The surface that the binder covered, on a JAB domain-containing protein from Alphaproteobacteria, comprised an exposed strand, the helix following it and several neighbouring loops. The binder was a 68-residue helical miniprotein with an extended N-terminal segment. All structures here were modelled, so every effect on binding should be read as a prediction, not a measurement.

Target sequence: MRPSLTQVSSVGVPKPVADATHAALFAAGRRGLEGMALWAGTQDGTAFHVREAIVPQQKGIRSDHGLAVMVDAPELQRINLHLYQAELRLLAQIHSHPTHAFHSEMDDEYAITTALGSFSIVVPDFAVDPFSIARCATYRLSPRPWWKPGSRPYWASVSARAAASMITILKD

Starting binder: MVIIFGSDEEREELYRLLAESWLELYKEAKRKGEKNPEALFREHLPFIDSEDEIQAIRRIFRELKRRE

Predicted complex (target, then binder):
């Protein structure tokens, strides 16, 4: 009943889900803060159907060393139970940056998603522009190949063109 | 830069909370006559797939179960 997310080659995102994601990130950006959302849904073989955007209770942090967003352990437990009860899987985390879209060392270390084949999507420029996968930096949690030693999976960059091909915002 | 829960203490707190959730699921499954309730635990962690993390949570769960 639990196929690997690494098998997913297409992701369908309903427009209301994309809109809710963008609205949350945009609202945080208007306050000069990073925001984040999660995508959860169901898998049918190689196709993943996103069913909802989850906007966790979160704290934006503004410091001399940059911006961050934090989600605490009780909220993550609440989300875990929700996903289990709703029979949903977490596919992706989506968060915003003030300017450039990239995965920092902290993003690599402290991501919410730890399932191989899940996505991390970074939205540039405080999400002021309309949401577009092609404009984002997309990463996929990948196993290390046998010729590259290491103890943990890694966030492999997915080109903007490949990501936009795999992840479709569905029109209504 | 996103810092989801920026310390080892917060990670350990999450693991303890998840182990408590496992304990409640274990009790419910036992009451329903499930022969191997622990076999279902991985299905109750839809966003955690790291074996190291799963074993950390399992260790805490077994400590909590022993105290019951």
């Amino acid at each position: 009943m639990r196929p690997s997310l690494t098998q997913v080659s297409s992701v369908g995102v309903p427009k209301p889900v994309a809109d809710a994601t963008h609205a949350a990130l945009f609202a945080a950006g208007r306050r000069g803060l990073e925001g984040m959302a999660l995508w959860a849904g169901t898998q049918d073989g190689t196709a993943f159907h996103v069913r909802e955007a989850i906007v966790p209770q979160q704290k934006g942090i503004r410091s001399d060393h940059g911006l961050a967003v934090m989600v605490d352990a009780p909220e993550l437990q609440r989300i875990n139970l929700h996903l289990y009860q709703a029979e949903l899987r977490l596919l992706a985390q989506i968060h915003s940056h003030p300017t450039h879209a990239f995965h920092s060392e902290m993003d690599d270390e402290y991501a919410i998603t730890t399932a191989l084949g899940s996505f991390s999507i970074v939205v540039p420029d405080f999400a002021v522009d309309p949401f577009s996968i092609a404009r984002c930096a997309t990463y996929r949690l990948s196993p290390r190949p046998w010729w590259k030693p290491g103890s943990r999976p890694y966030w492999a960059s997915v080109s903007a063109r490949a990501a936009a091909s795999m992840i479709t915002i569905l029109k209504d | 830069m996103v810092i989801i829960f920026g310390s080892d203490e917060e990670r350990e707190e999450l693991y303890r909370l998840l182990a408590e959730s496992w304990l409640e699921l274990y009790k419910e499954a036992k009451r329903k006559g499930e022969k191997n309730p622990e076999a279902l635990f991985r299905e109750h962690l839809p966003f955690i797939d790291s074996e190291d993390e799963i074993q950390a949570i399992r260790r805490i769960f077994r400590e909590l179960k022993r105290r019951e």

The binder's N-terminal segment lay along the target strand at Leu67–Met70. Its first helix, the end of its second and the following loop met the target helix spanning Ala73–Tyr84. Each variant was made from, and compared with, the best design up to that point, called the working design. Mutated residues always belong to the binder, and the partners they contact to the target.

## Met1→Gly

The first mutation, Met1→Gly, removed a side chain that rested on the target's Met106, from a residue whose backbone hydrogen-bonded to Glu34 and Leu67. Predicted affinity was essentially unchanged, and the starting design stayed in place. Gly1 made backbone hydrogen bonds to Glu34 and His97, while the binder's Val2 took over the pairing with Leu67. This rearrangement may have compensated for the missing side chain.

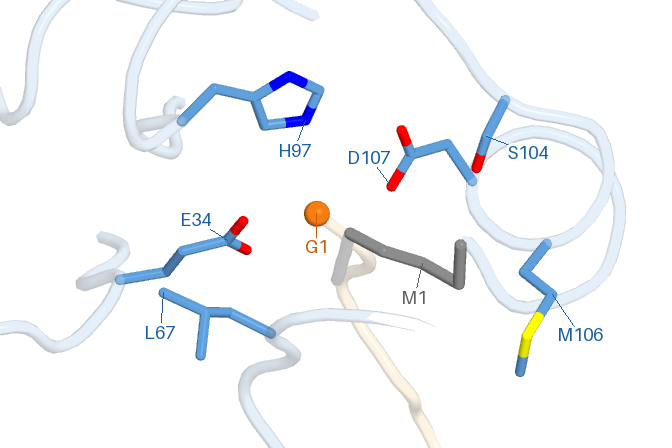
Met1→Gly near the target's Glu34, Leu67, His97 and Met106, with the old side chain in gray, the new in orange and target residues in blue. The close-ups each come from a single predicted structure, whose polar contacts are dashed; the text counts only contacts that most of the models share.

## Leu17→His and His44→Leu

This variant combined Leu17→His with His44→Leu. Leu17, in the first helix, had packed against Ala73, Pro74 and Gln77, while His44, in the second, had hydrogen-bonded to Asn80 and Tyr84. The modelled interaction became much weaker, and no reliable binding arrangement emerged. A polar ring may have suited the largely nonpolar Ala73–Pro74 patch poorly, but the mutations could not be judged separately.

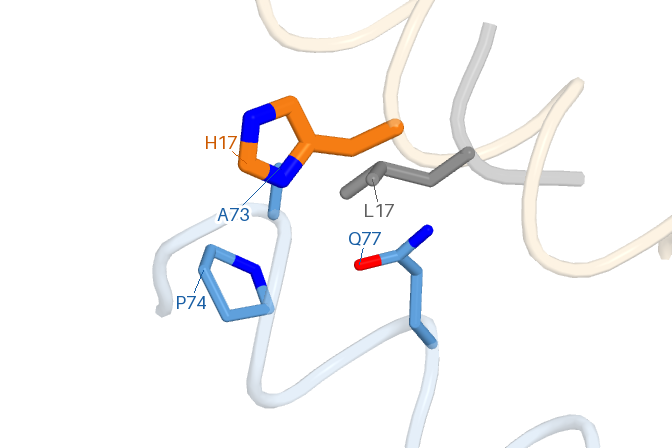
Leu17→His beside the target's Ala73, Pro74 and Gln77.

## Ile4→Trp and Ala29→Leu

Ile4→Trp was paired with Ala29→Leu. Ile4, in the N-terminal segment, had formed a backbone hydrogen bond with Val71 and touched Tyr110 and Ile112; Ala29, in the first helix, had no consistent partner. Predicted affinity increased, and this variant became the working design.

Trp4 paired with the backbone of Val69 and lay against Met70, Met106 and Tyr110, whereas Leu29 stayed clear of the target. The broad indole ring plausibly covered these methionine and aromatic side chains better, although Leu29 could have contributed through the binder's own fold.

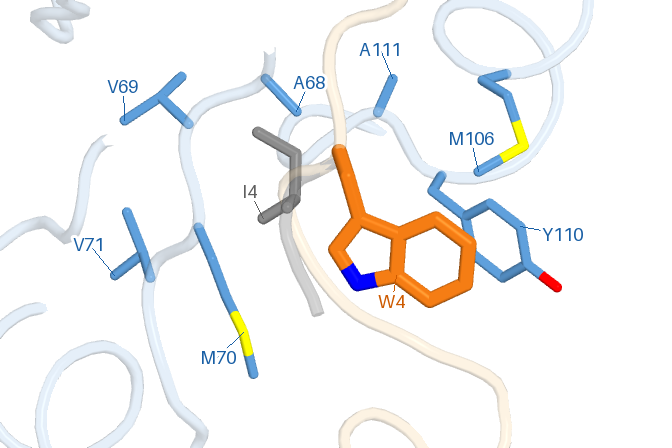
Ile4→Trp among the target's Val69, Met70, Val71, Met106 and Tyr110.

## Gly6→Ala

Gly6→Ala added a methyl group just before the first helix, where glycine had only grazed Tyr110. The mutation was predicted to weaken binding. Ala6 made marginal contact with Met70, and the binder's Leu45 lost its backbone hydrogen bond to the target's Arg2. This loop may have needed a conformation that glycine adopts more easily than other residues.

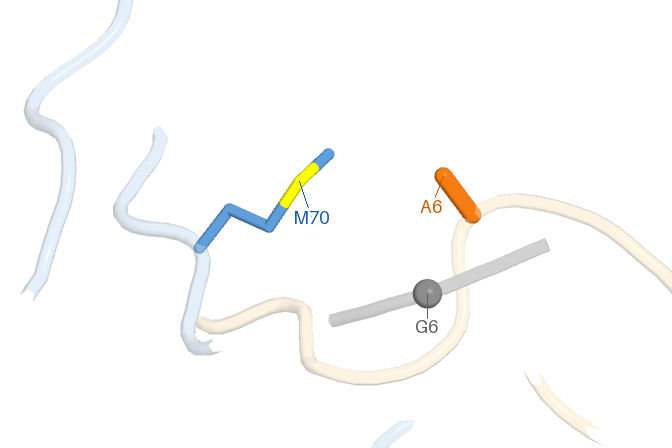
Gly6→Ala near the target's Met70, with the old binder superimposed on the new pose.

## Asp49→Glu

In the loop after the second helix, Asp49 formed salt bridges with the target's Arg2 and Arg89 and touched Ala115. Asp49→Glu lengthened it while preserving its charge. Predicted affinity decreased. Glu49 retained those partners, but the binder's Leu45 lost its hydrogen bond to Arg2, and some N-terminal packing disappeared. Accommodating the extra methylene may have nudged the binder out of position.

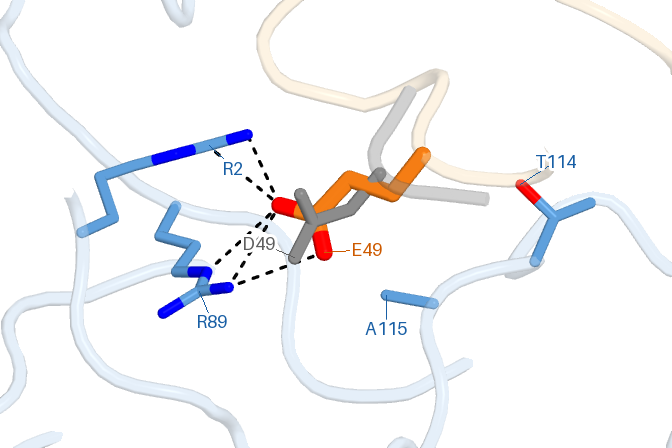
Asp49→Glu with the target's Arg2, Arg89, Thr114 and Ala115.

## Gly6→Asp

Gly6→Asp placed a charged side chain at the glycine that skimmed Tyr110. It was predicted to destabilize the complex severely, and the binder could not be placed with confidence. As with alanine, lost backbone freedom was a possible cause, perhaps compounded by a carboxylate near nonpolar surface.

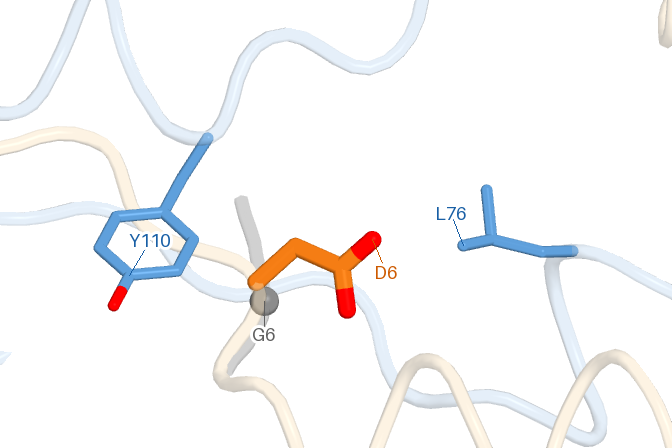
Gly6→Asp near the target's Leu76 and Tyr110.

## Glu13→Leu and Leu18→Lys

Glu13→Leu and Leu18→Lys were introduced together in the first helix, where Glu13 had touched Ala73 and Leu18 had packed against Gln77 and Asn80. Predicted affinity was far lower, with no dependable model of the complex. Burying a lysine charge between the helices could have been costly, though a contribution from Leu13 could not be excluded.

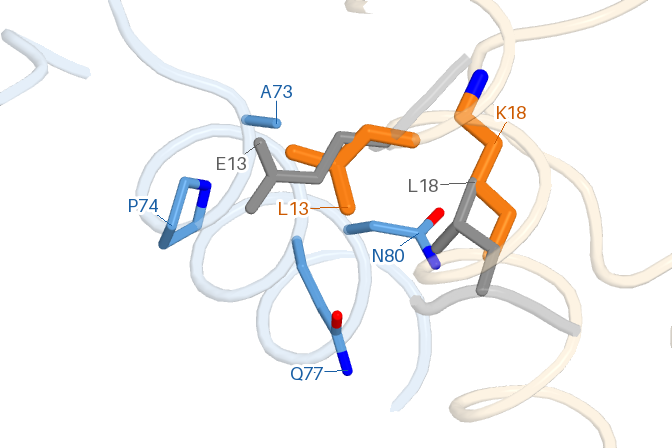
Glu13→Leu and Leu18→Lys facing the target's Ala73, Pro74, Gln77 and Asn80.

## Glu10→Leu

Glu10, early in the first helix, lay against Asp72 and hydrogen-bonded to the backbone of Ala73. With Glu10→Leu, the modelled interaction got weaker. Leu10 packed on Met70 instead and could make no such bond. Backbone amides at the start of a helix often lack partners, so the glutamate had probably capped the target helix in a way that a hydrocarbon could not.

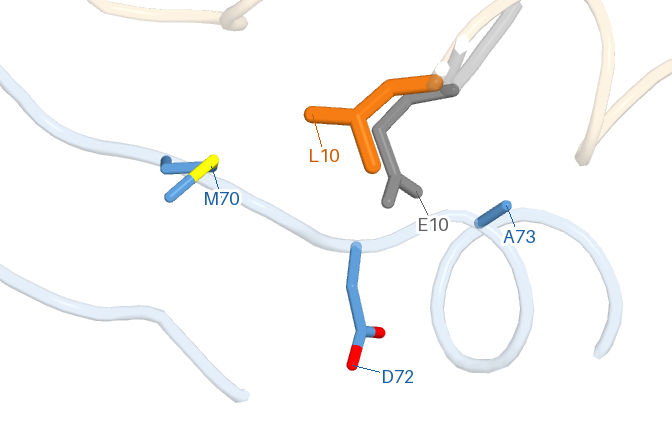
Glu10→Leu beside the target's Met70, Asp72 and Ala73.

## Leu17→Tyr

Leu17→Tyr put a phenol ring in place of the leucine lying on Ala73, Pro74 and Gln77. This was predicted to weaken binding greatly, and the models gave no trustworthy pose. Together with the earlier histidine variant, the result suggested that this close approach between helices tolerated rigid, polar rings poorly.

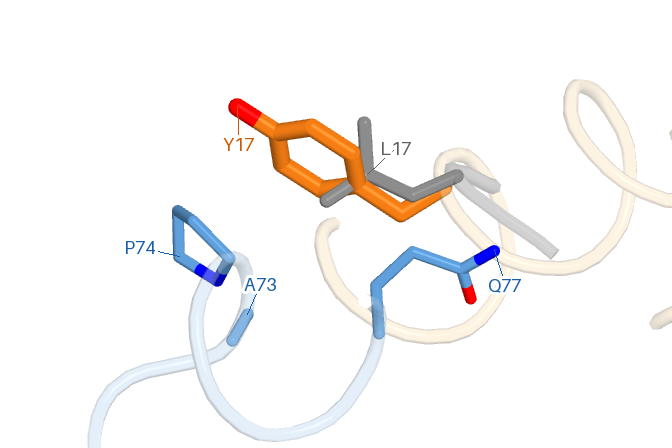
Leu17→Tyr against the target's Ala73, Pro74 and Gln77.

## Glu10→Ile and Leu14→Ala

Glu10→Ile replaced the glutamate that touched Asp72 and bonded to Ala73, while Leu14→Ala shortened a first-helix residue packed on Ala73 and Leu76. Predicted affinity decreased sharply, and the binder's placement became uncertain. Losing the helix cap and nearby hydrophobic packing together could have accounted for this, but their shares were unresolved.

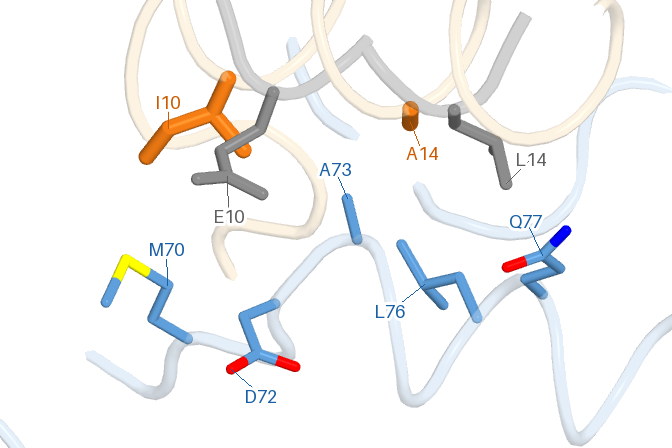
Glu10→Ile and Leu14→Ala near the target's Asp72, Ala73 and Leu76.

## Leu14→Phe

Leu14→Phe enlarged the side chain resting on Ala73 and Leu76. The mutation was predicted to destabilize the complex. Phe14 kept both contacts and reached Gln77, but that target residue lost its hydrogen bonds to the binder's Leu17 and Ser21. The ring may have crowded the glutamine away from its partners.

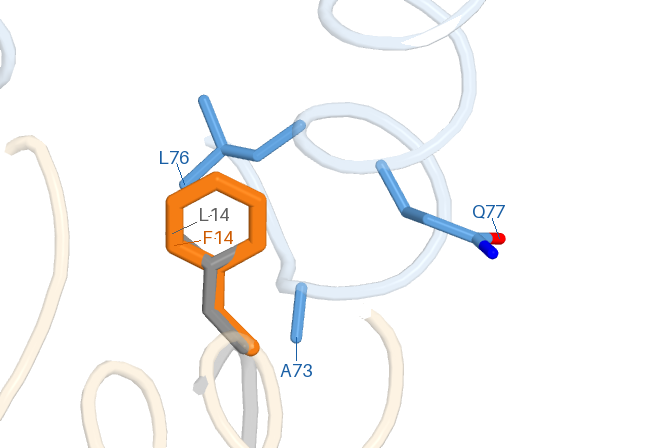
Leu14→Phe with the target's Ala73, Leu76 and Gln77.

## Phe47→Leu

Phe47, in the loop after the second helix, packed against Asn80, Leu83 and Leu90. Phe47→Leu made it smaller while keeping it hydrophobic. Predicted affinity increased substantially, and the mutation joined Trp4 and Leu29 in the working design.

Leu47 packed on Leu76 and Asn80 and gained a backbone hydrogen bond to Asn80; contacts along the binder's N-terminal segment also shifted. The smaller side chain probably let the loop settle closer to the target helix, a fit that seemed to matter more than touching Leu83 and Leu90.

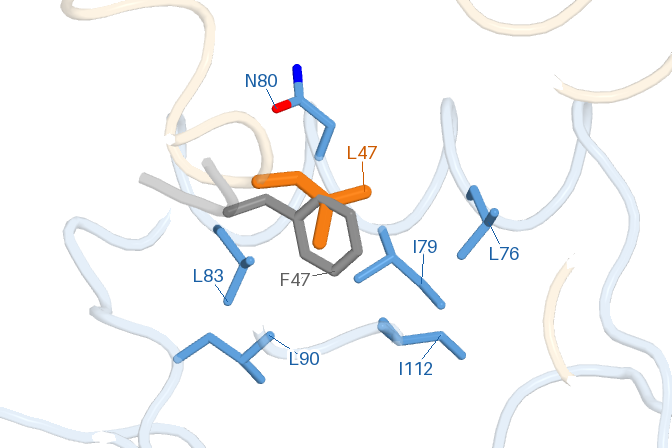
Phe47→Leu among the target's Leu76, Asn80, Leu83 and Leu90.

## Leu14→Trp

Leu14, which now touched Ala73, Leu76 and Gln77, was changed by Leu14→Trp. Predicted affinity was lower. Trp14 had the same partners, but the binder's Leu18 lost contact with Gln77, and its Leu47 moved from Leu76 toward Ile79 and Leu83. Like phenylalanine, tryptophan appeared to take up room at its neighbours' expense.

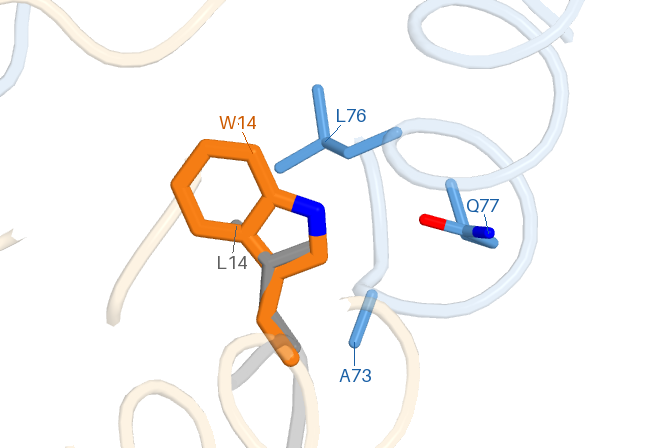
Leu14→Trp beside the target's Ala73, Leu76 and Gln77.

## Phe5→Gln

Phe5→Gln put a polar side chain in the N-terminal segment, where phenylalanine had packed on Leu76. The modelled interaction was about as strong as before, and the working design kept Phe5. Gln5 only brushed Val71 and Tyr110, which suggested that the ring's contact with Leu76 contributed little.

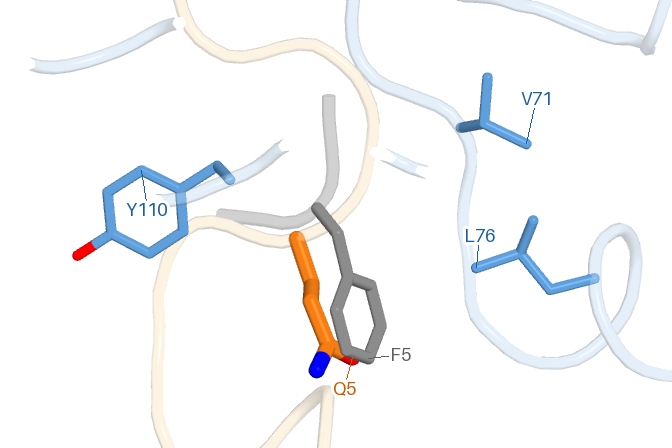
Phe5→Gln near the target's Val71, Leu76 and Tyr110.

## Leu18→Tyr

Leu18→Tyr introduced an aromatic ring at the position packed against Gln77 and Asn80. The modelled interaction became weaker. Tyr18 preserved both contacts, but farther along the same helix the binder's Glu10 lost its hold on Asp72 and Ala73. The larger side chain may have tilted the helix enough to break the cap.

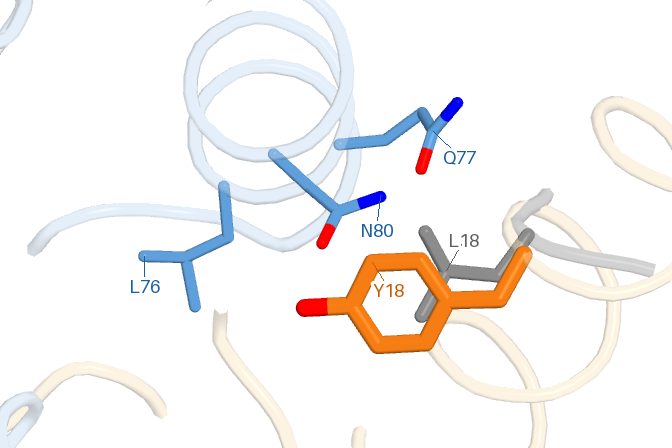
Leu18→Tyr facing the target's Leu76, Gln77 and Asn80.

## His44→Phe

His44 packed on Tyr84 and hydrogen-bonded to it, while its backbone bonded to Asn80. His44→Phe exchanged its polar ring for a nonpolar one. This was predicted to strengthen binding, and the variant became the working design.

Phe44 kept the backbone bond and packed against both Leu81 and Tyr84, and the binder's Leu17 regained its backbone hydrogen bond to Gln77. Covering this hydrophobic patch apparently outweighed the lost hydrogen bond to Tyr84. The earlier leucine here had been accompanied by Leu17→His, so it did not establish whether a ring was required.

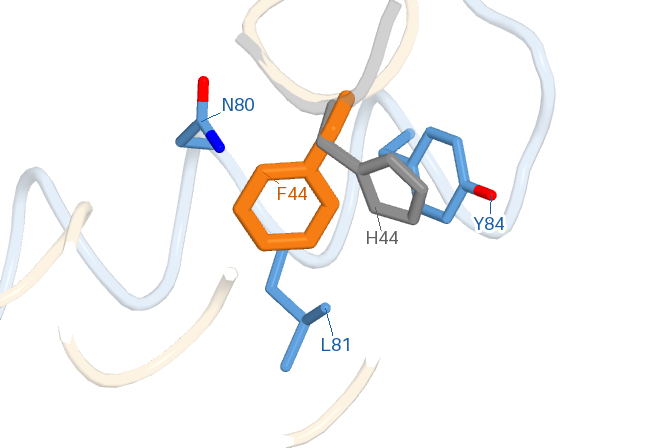
His44→Phe with the target's Asn80, Leu81 and Tyr84.

## Val2→Gln

Val2→Gln altered an N-terminal residue that touched His95 and made a backbone hydrogen bond to Asp107. Predicted affinity stayed about level, so valine was retained. Gln2 paired with the backbone of Leu67 and packed on Met106, while the binder's Met1 lost its bond to Glu34. The terminus again seemed able to trade one set of contacts for another.

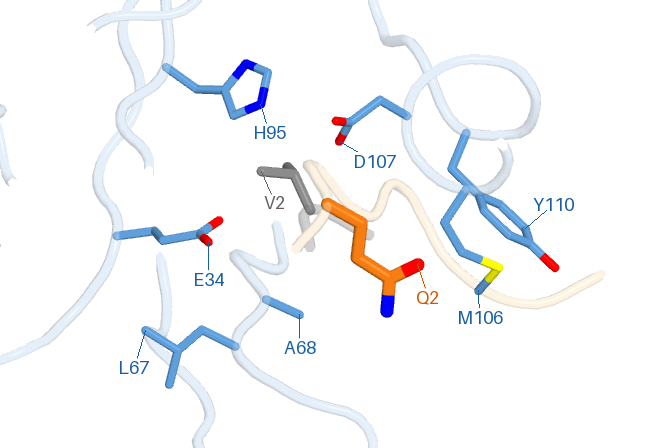
Val2→Gln among the target's Leu67, His95, Met106 and Asp107.

## Phe5→Tyr

Phe5→Tyr added a hydroxyl group to the ring lying on Leu76. No clear change in binding was predicted, and the mutation was not carried forward. Tyr5 made only glancing contact with Met70 and Val71, further suggesting that packing on Leu76 from this position was dispensable.

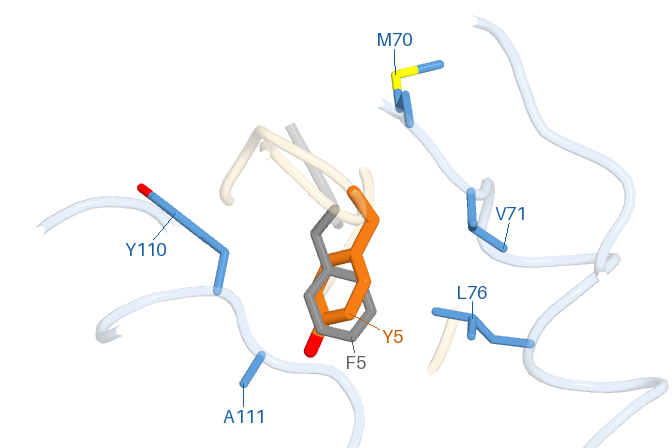
Phe5→Tyr near the target's Met70, Val71 and Leu76.

## Arg11→Lys

Arg11, in the first helix, scarcely reached Tyr110, and Arg11→Lys conserved its positive charge. The predicted stability of the complex was much the same, leaving the working design unchanged. Lys11 had no consistent target contact, as might be expected of a position at the rim of the interface.

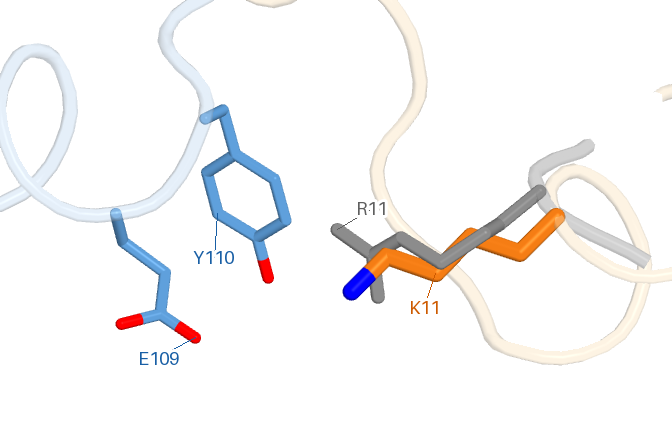
Arg11→Lys near the target's Glu109 and Tyr110.

## The resulting design and its interface

The best design overall was the His44→Phe variant, which also carried Ile4→Trp, Ala29→Leu and Phe47→Leu. Its predicted affinity was far higher than that of the starting design, and its interface was modelled with confidence. In this model the binder's Trp4 paired with the backbone of Val71, hydrogen-bonded to that of Tyr110 and packed on Tyr110, Ala111 and Ile112, so its partners had shifted since it was introduced.

Final binder: MVIWFGSDEEREELYRLLAESWLELYKELKRKGEKNPEALFREFLPLIDSEDEIQAIRRIFRELKRRE

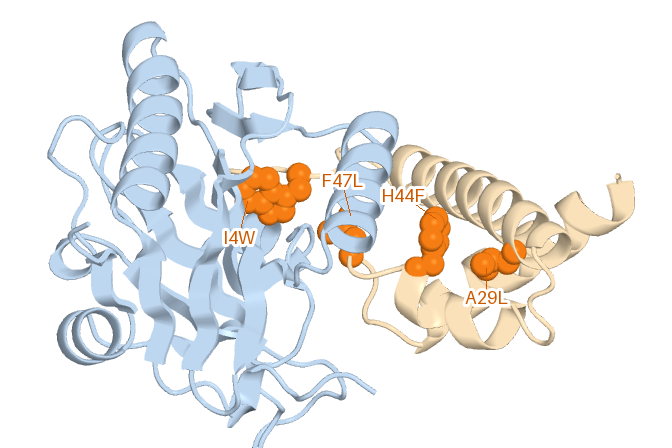
The final complex, with the target in pale blue, the binder in pale orange and side chains that differ from the start as orange spheres.

The predictions favored a binder that fitted closely along the target helix from Ala73 to Tyr84. On the binder, that meant a hydrogen-bond acceptor such as Glu10 at the start of this helix, leucines at positions 14, 17 and 18 around Gln77, a compact Leu47 against Leu76 and Asn80, and a nonpolar Phe44 over Leu81 and Tyr84. A short acidic residue at position 49 suited the target's Arg2. The N-terminal segment paired with the target strand through its backbone, with glycine preferred at position 6 and probably tryptophan at position 4, although that mutation was never tested alone. Binder positions 1, 2, 5 and 11 tolerated the substitutions tried.

The models argued against aromatic rings at binder positions 14, 17 and 18, a return to phenylalanine at 47, hydrophobic replacements for Glu10, a longer acid at 49, and alanine or aspartate at 6. They favored added bulk only where the target offered open hydrophobic surface, and leucine-sized side chains where the helices met.